Shaping an antibody interface against an SsgA family protein

The target was an SsgA family sporulation and cell division regulator from Streptomycetaceae: MRQSTLALRITYRVSFSFSLRLNCELSYRTDDPLAVTLLIGRTGLRPVRWVFGRDLLAEGMAARCGDGEVVIWPSRADGDGPAHFCLRIGDARTALFEIPAAPVAAWLDGTYAMVPRGTELEGADWNRLLQLAE

The starting binder was an antibody Fv, made of a VH and a VL chain: VH: EVQLQQSGPDLVKPGASVKISCKTSGYTFTNLIIHWVKQSHGKSLEWIGGIFPRFGVASYNQKFKDKATMTVDKSSSTGYMELRSLTSEDSAVYYCTRGRGGHYGGDIALYWGQGTLVTVSS VL: DIQMTQTTSSLSASLGDRVTITCSASQGVSYLVNWYQQKPDGTVKLLIYYTSNLQSGVPSRFSGSGSGTDYSLTISNLEPEDIATYYCQQNYNSPQTFGGGTKLEIK

In silico complex, binder last:
């Protein structure tokens, strides 16, 4: 099992005039190769943890893409700032995050070098996977 | 019923610090942002900043970033604001507020504490 | 910072009057304007959010309107409990800012 992590600061957009800068971590594990994990608040507080598709993140950074309670789309800050993408998480009361695109894109490229797209389930135990799905 | 109960008035000396408390009840403390607002005598209201209790993370009006420090204590459902290096210009009433909640409503001040008078002696 | 200007600092009116309080922004604020009432004892409450939405529990004699840079709060039938100072606030850009207030008195 190999793991890749990216520590970064993201913006929690509460309203047009109010936002918070949060420390978070993206992680990828080769023993869960279809997913990425976003962990918010890792510095000694009860963290919030979200798991979603690696391909969803990659596709959403290029064009709006949603998987139920997770929607990702590309955006720019005030046109002067570096490119970012938006992540909307939640069911009835959603949370909106603005995330810098460049470091995440580089990190994702690294994860795809570890486990290439379309090879994630090579060597998978299909009998075990079908049992879990049932 | 939502309530925000602030600490009582303080008379303090120049150069000292003061810490104002805002004890909350009637809602889940970690779910909603607490803001702080200054009202100088006979003057308008000024937004100081807001803190999200779930993460203990704050965002400040640039004017106040070197003056104020907001913190929270989850176990007592209490927010705090410390003002340092006090001068007469810091004499004011300070309010804590809780946002209205919901999407994009986190900085509409729906609930207000009763205010805390801080007087910096000359 | 967006400056919010309430040019009338004090206003006198009779019971039953229709009163309009105005607020101008230094740039367009896209309807993201709130109104607060501060009673003489210092108690503050939200009246109107986002230009025209009446907060629950606020009497229907209060209303708000405006667009672009110009916003107003109207009290259609002034009552004794309306003696207060009224503040506008913009939530369009950080930092959120307040007007200087309009003190309403009964003559």
């Amino acid at each position: 099992m190999r793991q890749s992590t990216l520590a970064l600061r993201i913006t929690y957009r509460v309203s047009f005039s109010f936002s918070l800068r949060l420390n978070c971590e993206l992680s990828y594990r080769t023993d869960d190769p279809l997913a990425v994990t976003l962990l918010i608040g890792r510095t000694g507080l009860r963290p919030v943890r979200w798991v979603f598709g690696r391909d969803l993140l990659a596709e959403g950074m290029a064009a709006r893409c949603g998987d139920g309670e997770v929607v990702i789309w590309p955006s720019r800050a005030d046109g002067d700032g570096p490119a970012h993408f938006c992540l909307r998480i939640g069911d009835a009361r959603t949370a909106l995050f603005e995330i810098p695109a460049a470091p995440v894109a580089a990190w994702l490229d690294g994860t795809y070098a570890m486990v290439p797209r379309g090879t994630e389930l090579e060597g998978a135990d299909w009998n075990r996977l079908l049992q879990l799905a049932e | 019923e939502v309530q925000l109960q602030q600490s009582g008035p303080d008379l303090v000396k120049p150069g000292a610090s003061v810490k104002i408390s805002c004890k909350t009840s009637g809602y889940t403390f970690t779910n909603l942002i607490i803001h702080w607002v200054k009202q100088s005598h006979g003057k308008s209201l000024e937004w100081i900043g807001g803190i999200f209790p779930r993460f203990g993370v704050a965002s400040y009006n640039q004017k106040f970033k070197d003056k104020a420090t907001m913190t929270v204590d989850k176990s007592s459902s209490t927010g705090y604001m410390e003002l340092r290096s006090l001068t007469s210009e810091d004499s004011a009433v300070y309010y804590c507020t809780r946002g209205r909640g919901g999407h994009y409503g986190g900085d509409i001040a729906l609930y207000w504490g009763q205010g805390t008078l801080v007087t910096v002696s000359s | 910072d967006i400056q919010m200007t309430q040019t009338t600092s004090s206003l006198s009116a009779s019971l039953g009057d229709r009163v309009t309080i105005t607020c101008s922004a230094s740039q367009g604020v896209s309807y993201l304007v709130n109104w607060y009432q501060q009673k003489p004892d210092g108690t503050v409450k939200l009246l109107i959010y986002y230009t025209s939405n009446l907060q629950s529990g606020v009497p229907s004699r209060f209303s708000g309107s405006g667009s672009g840079t110009d916003y107003s709060l109207t009290i259609s039938n002034l009552e004794p409990e309306d003696i207060a100072t009224y503040y506008c606030q913009q939530n369009y850009n950080s930092p959120q800012t307040f007007g200087g207030g309009t003190k309403l008195e009964i003559k």

Residues are numbered sequentially along each chain, and binder residues carry the label VH or VL. All structures and binding effects here were computed, and none was tested by experiment.

The site centered on a target hairpin running from Tyr12 to Leu22, with Phe16 and Ser17 at its turn. Beside it lay the target's Ile40 to Val48 segment and a loop bearing Arg93. Initially, VH Ile33, His35, Trp47 and Ser59 surrounded target Phe18, while VH Phe52, Phe55 and Val57 covered the neighboring hydrophobic surface. VL Leu32 lay against target Phe16, and VH Asp107 and the backbone of VL Asn91 formed hydrogen bonds at the turn. Each step was built on, and compared with, the best design so far, called the reference.

Step 1 swapped VH Phe55 to Met, VL Leu32 to Ser and VL Asn93 to Leu, and predicted binding was greatly reduced. Phe55, in CDR-H2, had rested on target Leu22, Ile40, Gly41 and Val48. Trading its ring for a flexible chain while removing the hydrophobic partner of target Phe16 may have weakened both ends of the interface. The variant could not be placed reliably, so its contacts were unknown.

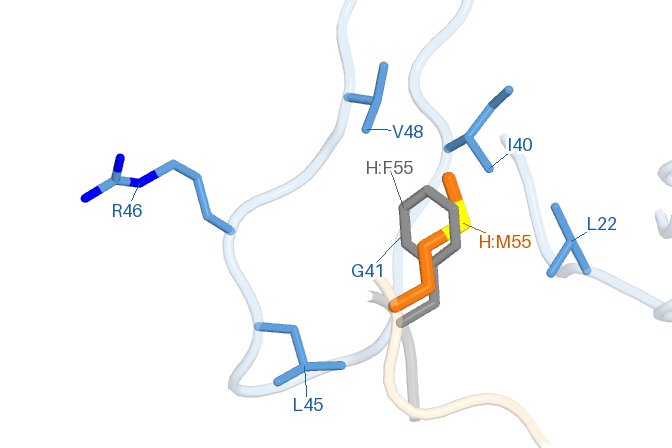
VH Phe55 to Met near target Leu22, Ile40 and Val48, with the old side chain gray, the new one orange and target residues blue. The close-ups each come from a single predicted structure, whose polar contacts are dashed; the text goes by what most predictions agree on, which may be fewer bonds.

Step 2, VH Ile33 to Ser with VH Phe55 to Pro, was computed to be strongly unfavorable. Ile33, in CDR-H1, had contacted target Val14 and Phe18. No dependable binding mode emerged, plausibly because both swaps removed hydrophobic bulk, and proline also restricts the backbone.

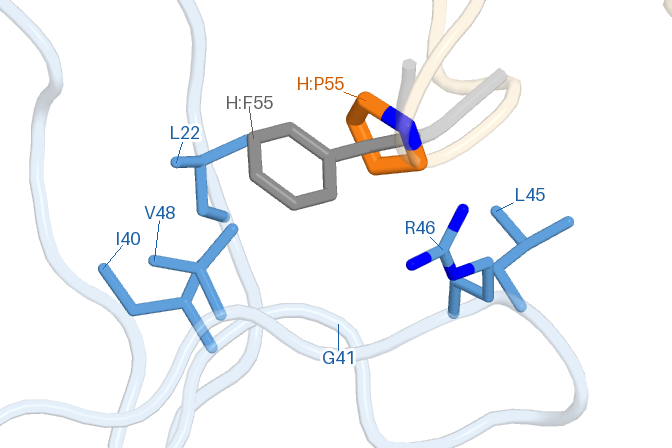
VH Phe55 to Pro, overlaid on the earlier pose, near target Leu22, Ile40 and Val48.

In step 3, VH Gly50 to Gln and VH Phe55 to Tyr were predicted to destabilize the complex severely. Gly50 had sat just within reach of target Phe18 and Leu20, where glutamine may not have fitted. Tyrosine kept the ring but brought a hydroxyl to a nonpolar patch. The model was too uncertain to separate these explanations.

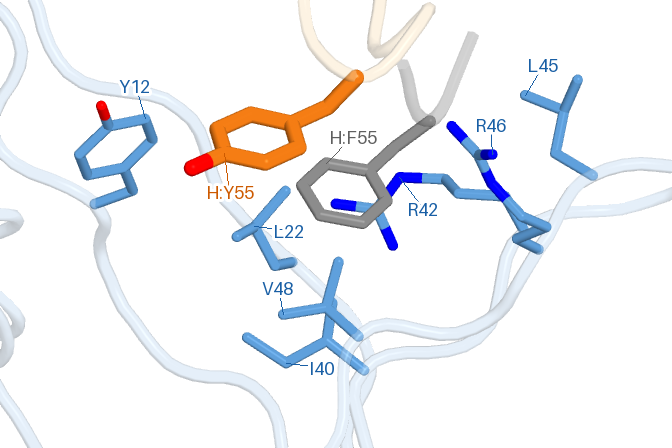
VH Phe55 to Tyr near target Leu22, Ile40, Arg42 and Val48.

Step 4 introduced VH Ser59 to Asp and VH Gly105 to Lys, and predicted binding fell sharply. Ser59 had lain against target Phe18, and Gly105, in CDR-H3, had grazed target Val14. Charges beside these hydrophobic residues could be costly to shield from water, though no trustworthy structure confirmed this.

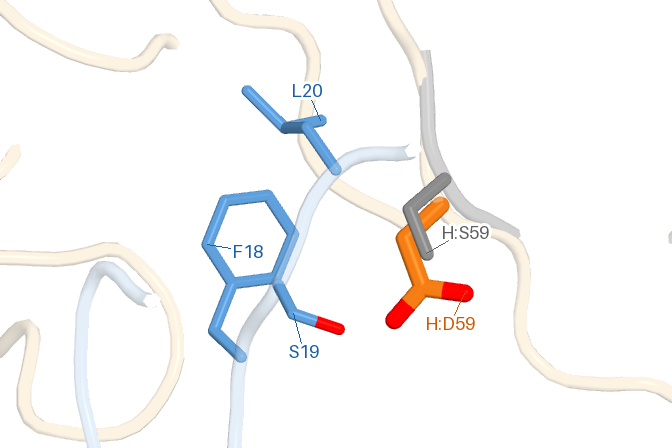
VH Ser59 to Asp, overlaid on the earlier pose, near target Phe18, Ser19 and Leu20.

Step 5 combined VH Gly50 to Asn, VH Gly105 to Thr and VH Asp107 to Tyr, a set computed to be highly unfavorable. Asp107 had hydrogen bonded to target Ser15 and Ser17 and contacted Phe18. All the replacements were larger, so crowding was a possible cause, but the binding geometry remained unresolved.

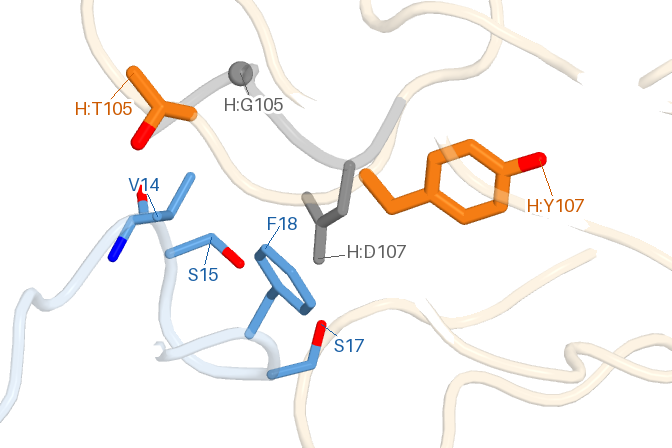
VH Gly105 to Thr and Asp107 to Tyr, overlaid on the earlier pose, near target Val14, Ser15, Ser17 and Phe18.

With VH Gly105 to Leu, VL Asn91 to Gly and VL Gln96 to Met in step 6, predicted binding was again much reduced. In CDR-L3, Asn91 had bonded to target Ser17 through its backbone, and Gln96 had brushed Ser17 and Phe18. No credible pose was found. Charged, polar and hydrophobic replacements of Gly105 had now all accompanied losses, suggesting a need for glycine's small size or flexibility.

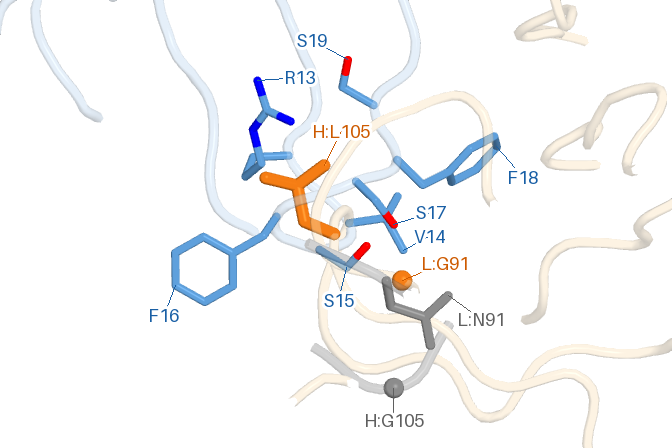
VH Gly105 to Leu and VL Asn91 to Gly, overlaid on the earlier pose, near target Val14 to Phe18.

Step 7, VH Ile33 to Leu and VH Ala109 to Gln, was predicted to destabilize the complex greatly. Leucine branches differently from isoleucine and may have suited target Val14 and Phe18 less well. Ala109 had no persistent target contact, so any effect there was probably indirect. This variant also lacked a reliable pose, and the starting design remained the reference.

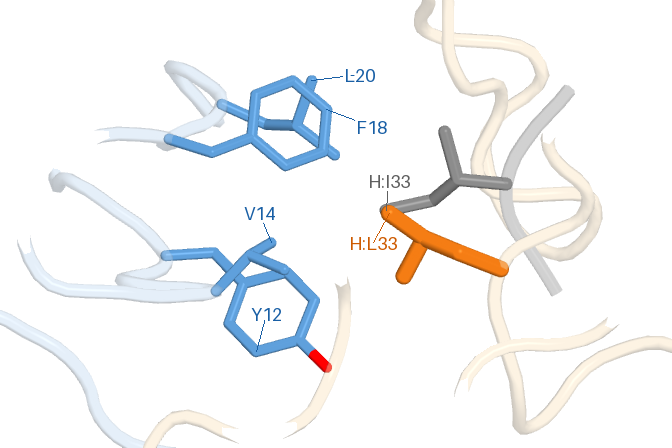
VH Ile33 to Leu near target Tyr12, Val14, Phe18 and Leu20.

Step 8 swapped VH Gly56 to Asp and VH Gly106 to Ala, and predicted binding was improved. Position 56 stayed clear of the target, and position 106 still only skimmed target Val14. Elsewhere, VH Phe55 gained contact with target Tyr12, while VH Asp107 left Phe18. These contacts did not clearly explain the gain, though replacing glycines may have steadied the loops. Both swaps entered the reference.

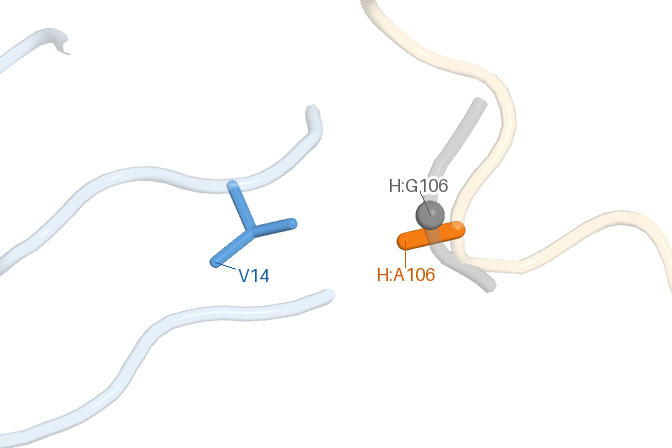
VH Gly106 to Ala beside target Val14.

In step 9, VH Phe52 to Tyr and VH Ser59 to Thr were computed to be unfavorable. Tyrosine kept the contacts with target Tyr12 and Leu20. Threonine, like serine in the reference, touched target Phe18 and hydrogen bonded to the Ser19 backbone. The unchanged contacts left the loss unexplained, and neither swap was kept.

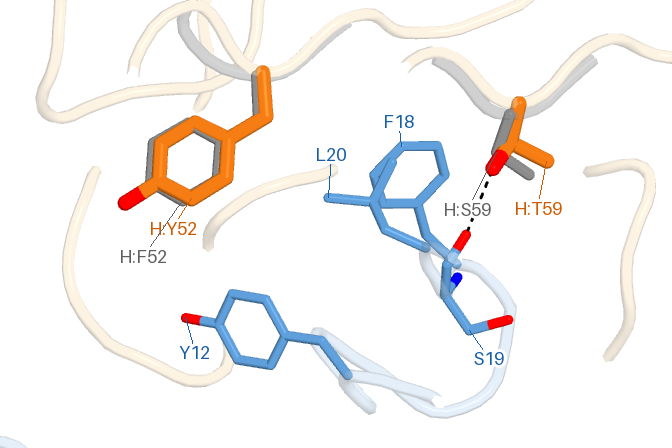
VH Ser59 to Thr and Phe52 to Tyr near target Tyr12, Phe18, Ser19 and Leu20.

Step 10 brought VH His103 to Gly, VH Tyr104 to Lys and VL Asn93 to Ser, together predicted to stabilize the complex. His103 had hydrogen bonded to the backbone of target Arg93 and Thr94, and Tyr104 had lightly touched Val14 and Ser15. Neither replacement held a lasting contact, while VL position 93 still grazed target Ser17. VH Asp107 gained Val14 but lost its bond to Ser17, and VH Phe55 left Tyr12. Such losses could not account for the gain; perhaps CDR-H3 sat more easily without its bulky rings. This became the reference.

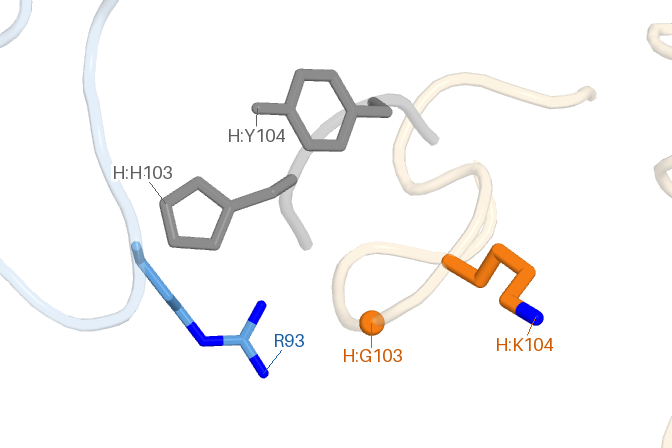
VH His103 to Gly and Tyr104 to Lys, with the old binder overlaid on the new pose, near target Arg93.

Step 11, VH Ile33 to Val with VH Arg54 to Phe, was computed to be favorable. Arg54 had made no stable contact, whereas phenylalanine lay against target Arg42 and Val48. An aromatic ring can pack along arginine without the repulsion another arginine would bring, which may explain the gain. VH Phe55 shifted from Val48 to Tyr12 and Arg42. Val33 kept target Phe18 but lost Val14. Both swaps were carried forward.

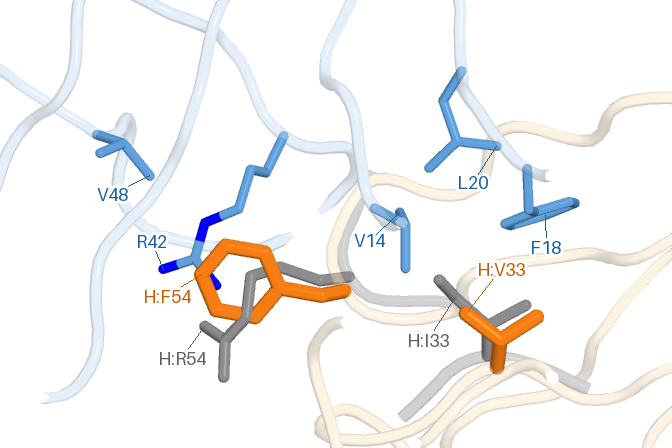
VH Ile33 to Val and Arg54 to Phe near target Val14, Phe18, Arg42 and Val48.

After VH Phe52 to Leu and VL Leu32 to Val in step 12, predicted binding was essentially unchanged. The smaller side chains kept their target partners, Tyr12 and Leu20 for Leu52 and Phe16 for Val32, suggesting some freedom in size. VH Phe55 regained target Val48, but VH Lys74 approached the like charge of target Arg42. The reference stayed as it was.

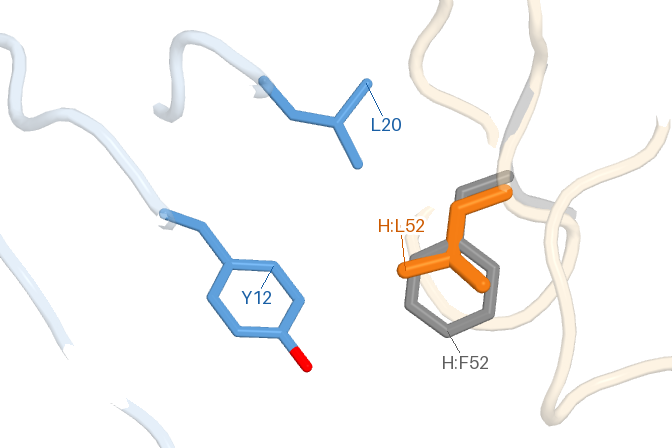
VH Phe52 to Leu near target Tyr12 and Leu20.

Step 13 swapped VH His35 to Leu, VH Phe52 to Ile and VH Phe54 to Asp, and was predicted to destabilize the complex markedly. Leu35 lost contact with target Phe18, although Ile52 and VH Asp107 now reached it. Asp54 exchanged packing on target Arg42 and Val48 for a salt bridge to Arg42 and a backbone hydrogen bond with Thr43. Exposed polar bonds compete with water, and these may not have repaid the lost packing.

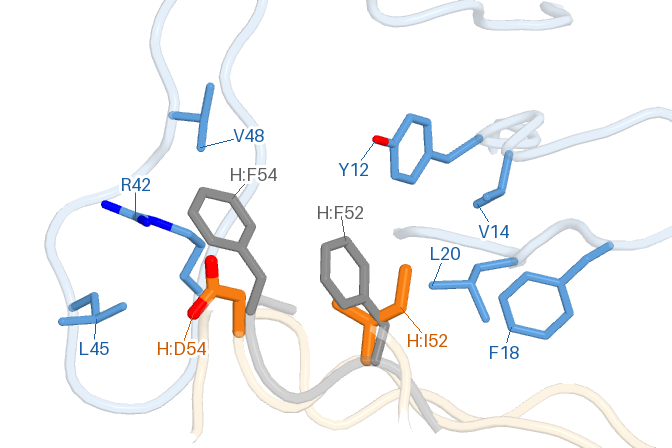
VH Phe52 to Ile and Phe54 to Asp near target Tyr12, Phe18, Leu20, Arg42 and Val48.

Step 14, VH Gly50 to Tyr, VH Gly103 to Val and VL Leu32 to Met, was computed to be very unfavorable. Gly103 had been clear of the target, and Leu32 had covered target Phe16. The variant had no convincing placement. Every enlargement of Gly50 had accompanied such a result, consistent with little room beside target Phe18.

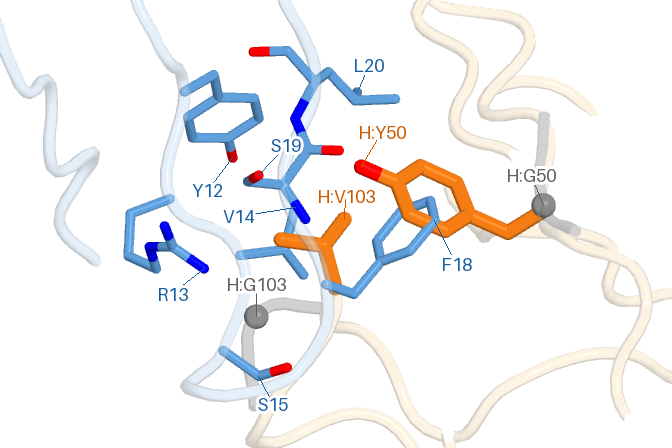
VH Gly103 to Val and Gly50 to Tyr, overlaid on the earlier pose, near target Val14, Phe18 and Leu20.

For step 15, VH Asn31 to Asp, VH Phe52 to Leu and VH Gly102 to Pro, predicted binding was improved. Positions 31 and 102 had lacked consistent contacts, but Asp31 now formed a salt bridge with target Arg93 and Pro102 packed against it. Leu52 kept target Tyr12 and Leu20. Since that swap had appeared in the neutral step 12, engaging Arg93 seemed the likelier source of the gain. All three joined the reference.

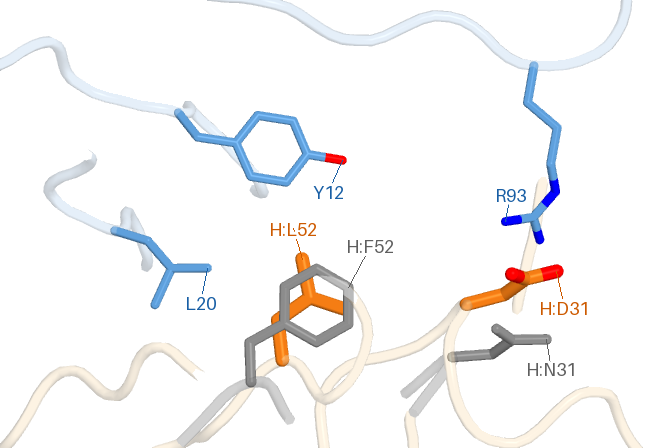
VH Phe52 to Leu and Asn31 to Asp near target Tyr12, Leu20 and Arg93.

In step 16, VH Phe54 to Leu, VH Val57 to Leu and VL Gln96 to Asp were predicted to destabilize the complex substantially. Leu54 kept target Val48 but lost Arg42, and Leu57 kept Leu22 but lost Leu20. VH Phe55 also left Arg42, and VH Ser59 lost its bond to the Ser19 backbone. Asp96 hydrogen bonded to target Ser17 and VL Tyr92 reached Phe16, apparently too little to offset the looser CDR-H2.

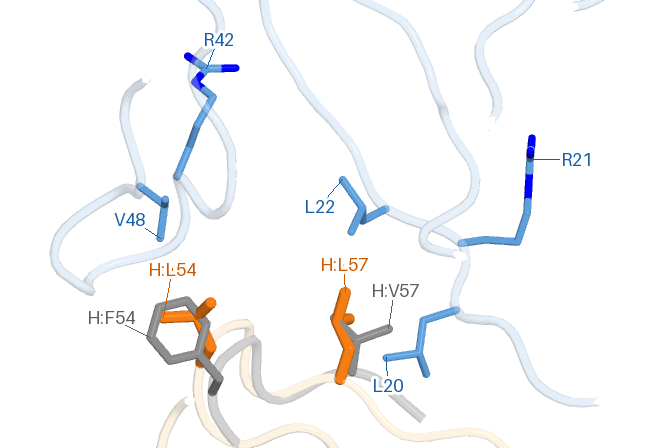
VH Val57 to Leu and Phe54 to Leu near target Leu20, Leu22, Arg42 and Val48.

The best design was that of step 15, which retained the swaps of steps 8, 10 and 11. It had a confidently modeled interface and far better predicted binding than the start: VH: EVQLQQSGPDLVKPGASVKISCKTSGYTFTDLVIHWVKQSHGKSLEWIGGILPFFDVASYNQKFKDKATMTVDKSSSTGYMELRSLTSEDSAVYYCTRGRGPGKGADIALYWGQGTLVTVSS VL: DIQMTQTTSSLSASLGDRVTITCSASQGVSYLVNWYQQKPDGTVKLLIYYTSNLQSGVPSRFSGSGSGTDYSLTISNLEPEDIATYYCQQNYSSPQTFGGGTKLEIK

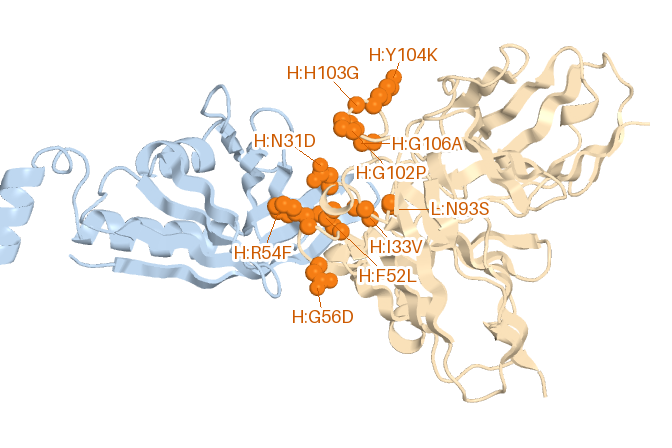
The final complex, with the target pale blue, the binder pale orange and side chains that differ from the start as orange spheres.

No swap was tested alone, so the preferences at individual positions were inferences. The predictions favored enclosing target Phe18 with VH Val33, His35, Trp47 and a small Ser59 that also bonded to the Ser19 backbone. They favored hydrophobic side chains at VH 52 and 57 over target Tyr12, Leu20 and Leu22, and at VL 32 against Phe16. Phenylalanines at VH 54 and 55 suited the patch around target Ile40, Arg42 and Val48, while target Arg93 was well served by an acid at VH 31 with proline at VH 102. The changes to avoid, by these predictions, were enlarging VH Gly50 or Gly105, putting charge beside target Phe18, replacing either CDR-H2 phenylalanine at 54 or 55, and giving up hydrophobic packing for an extra polar bond.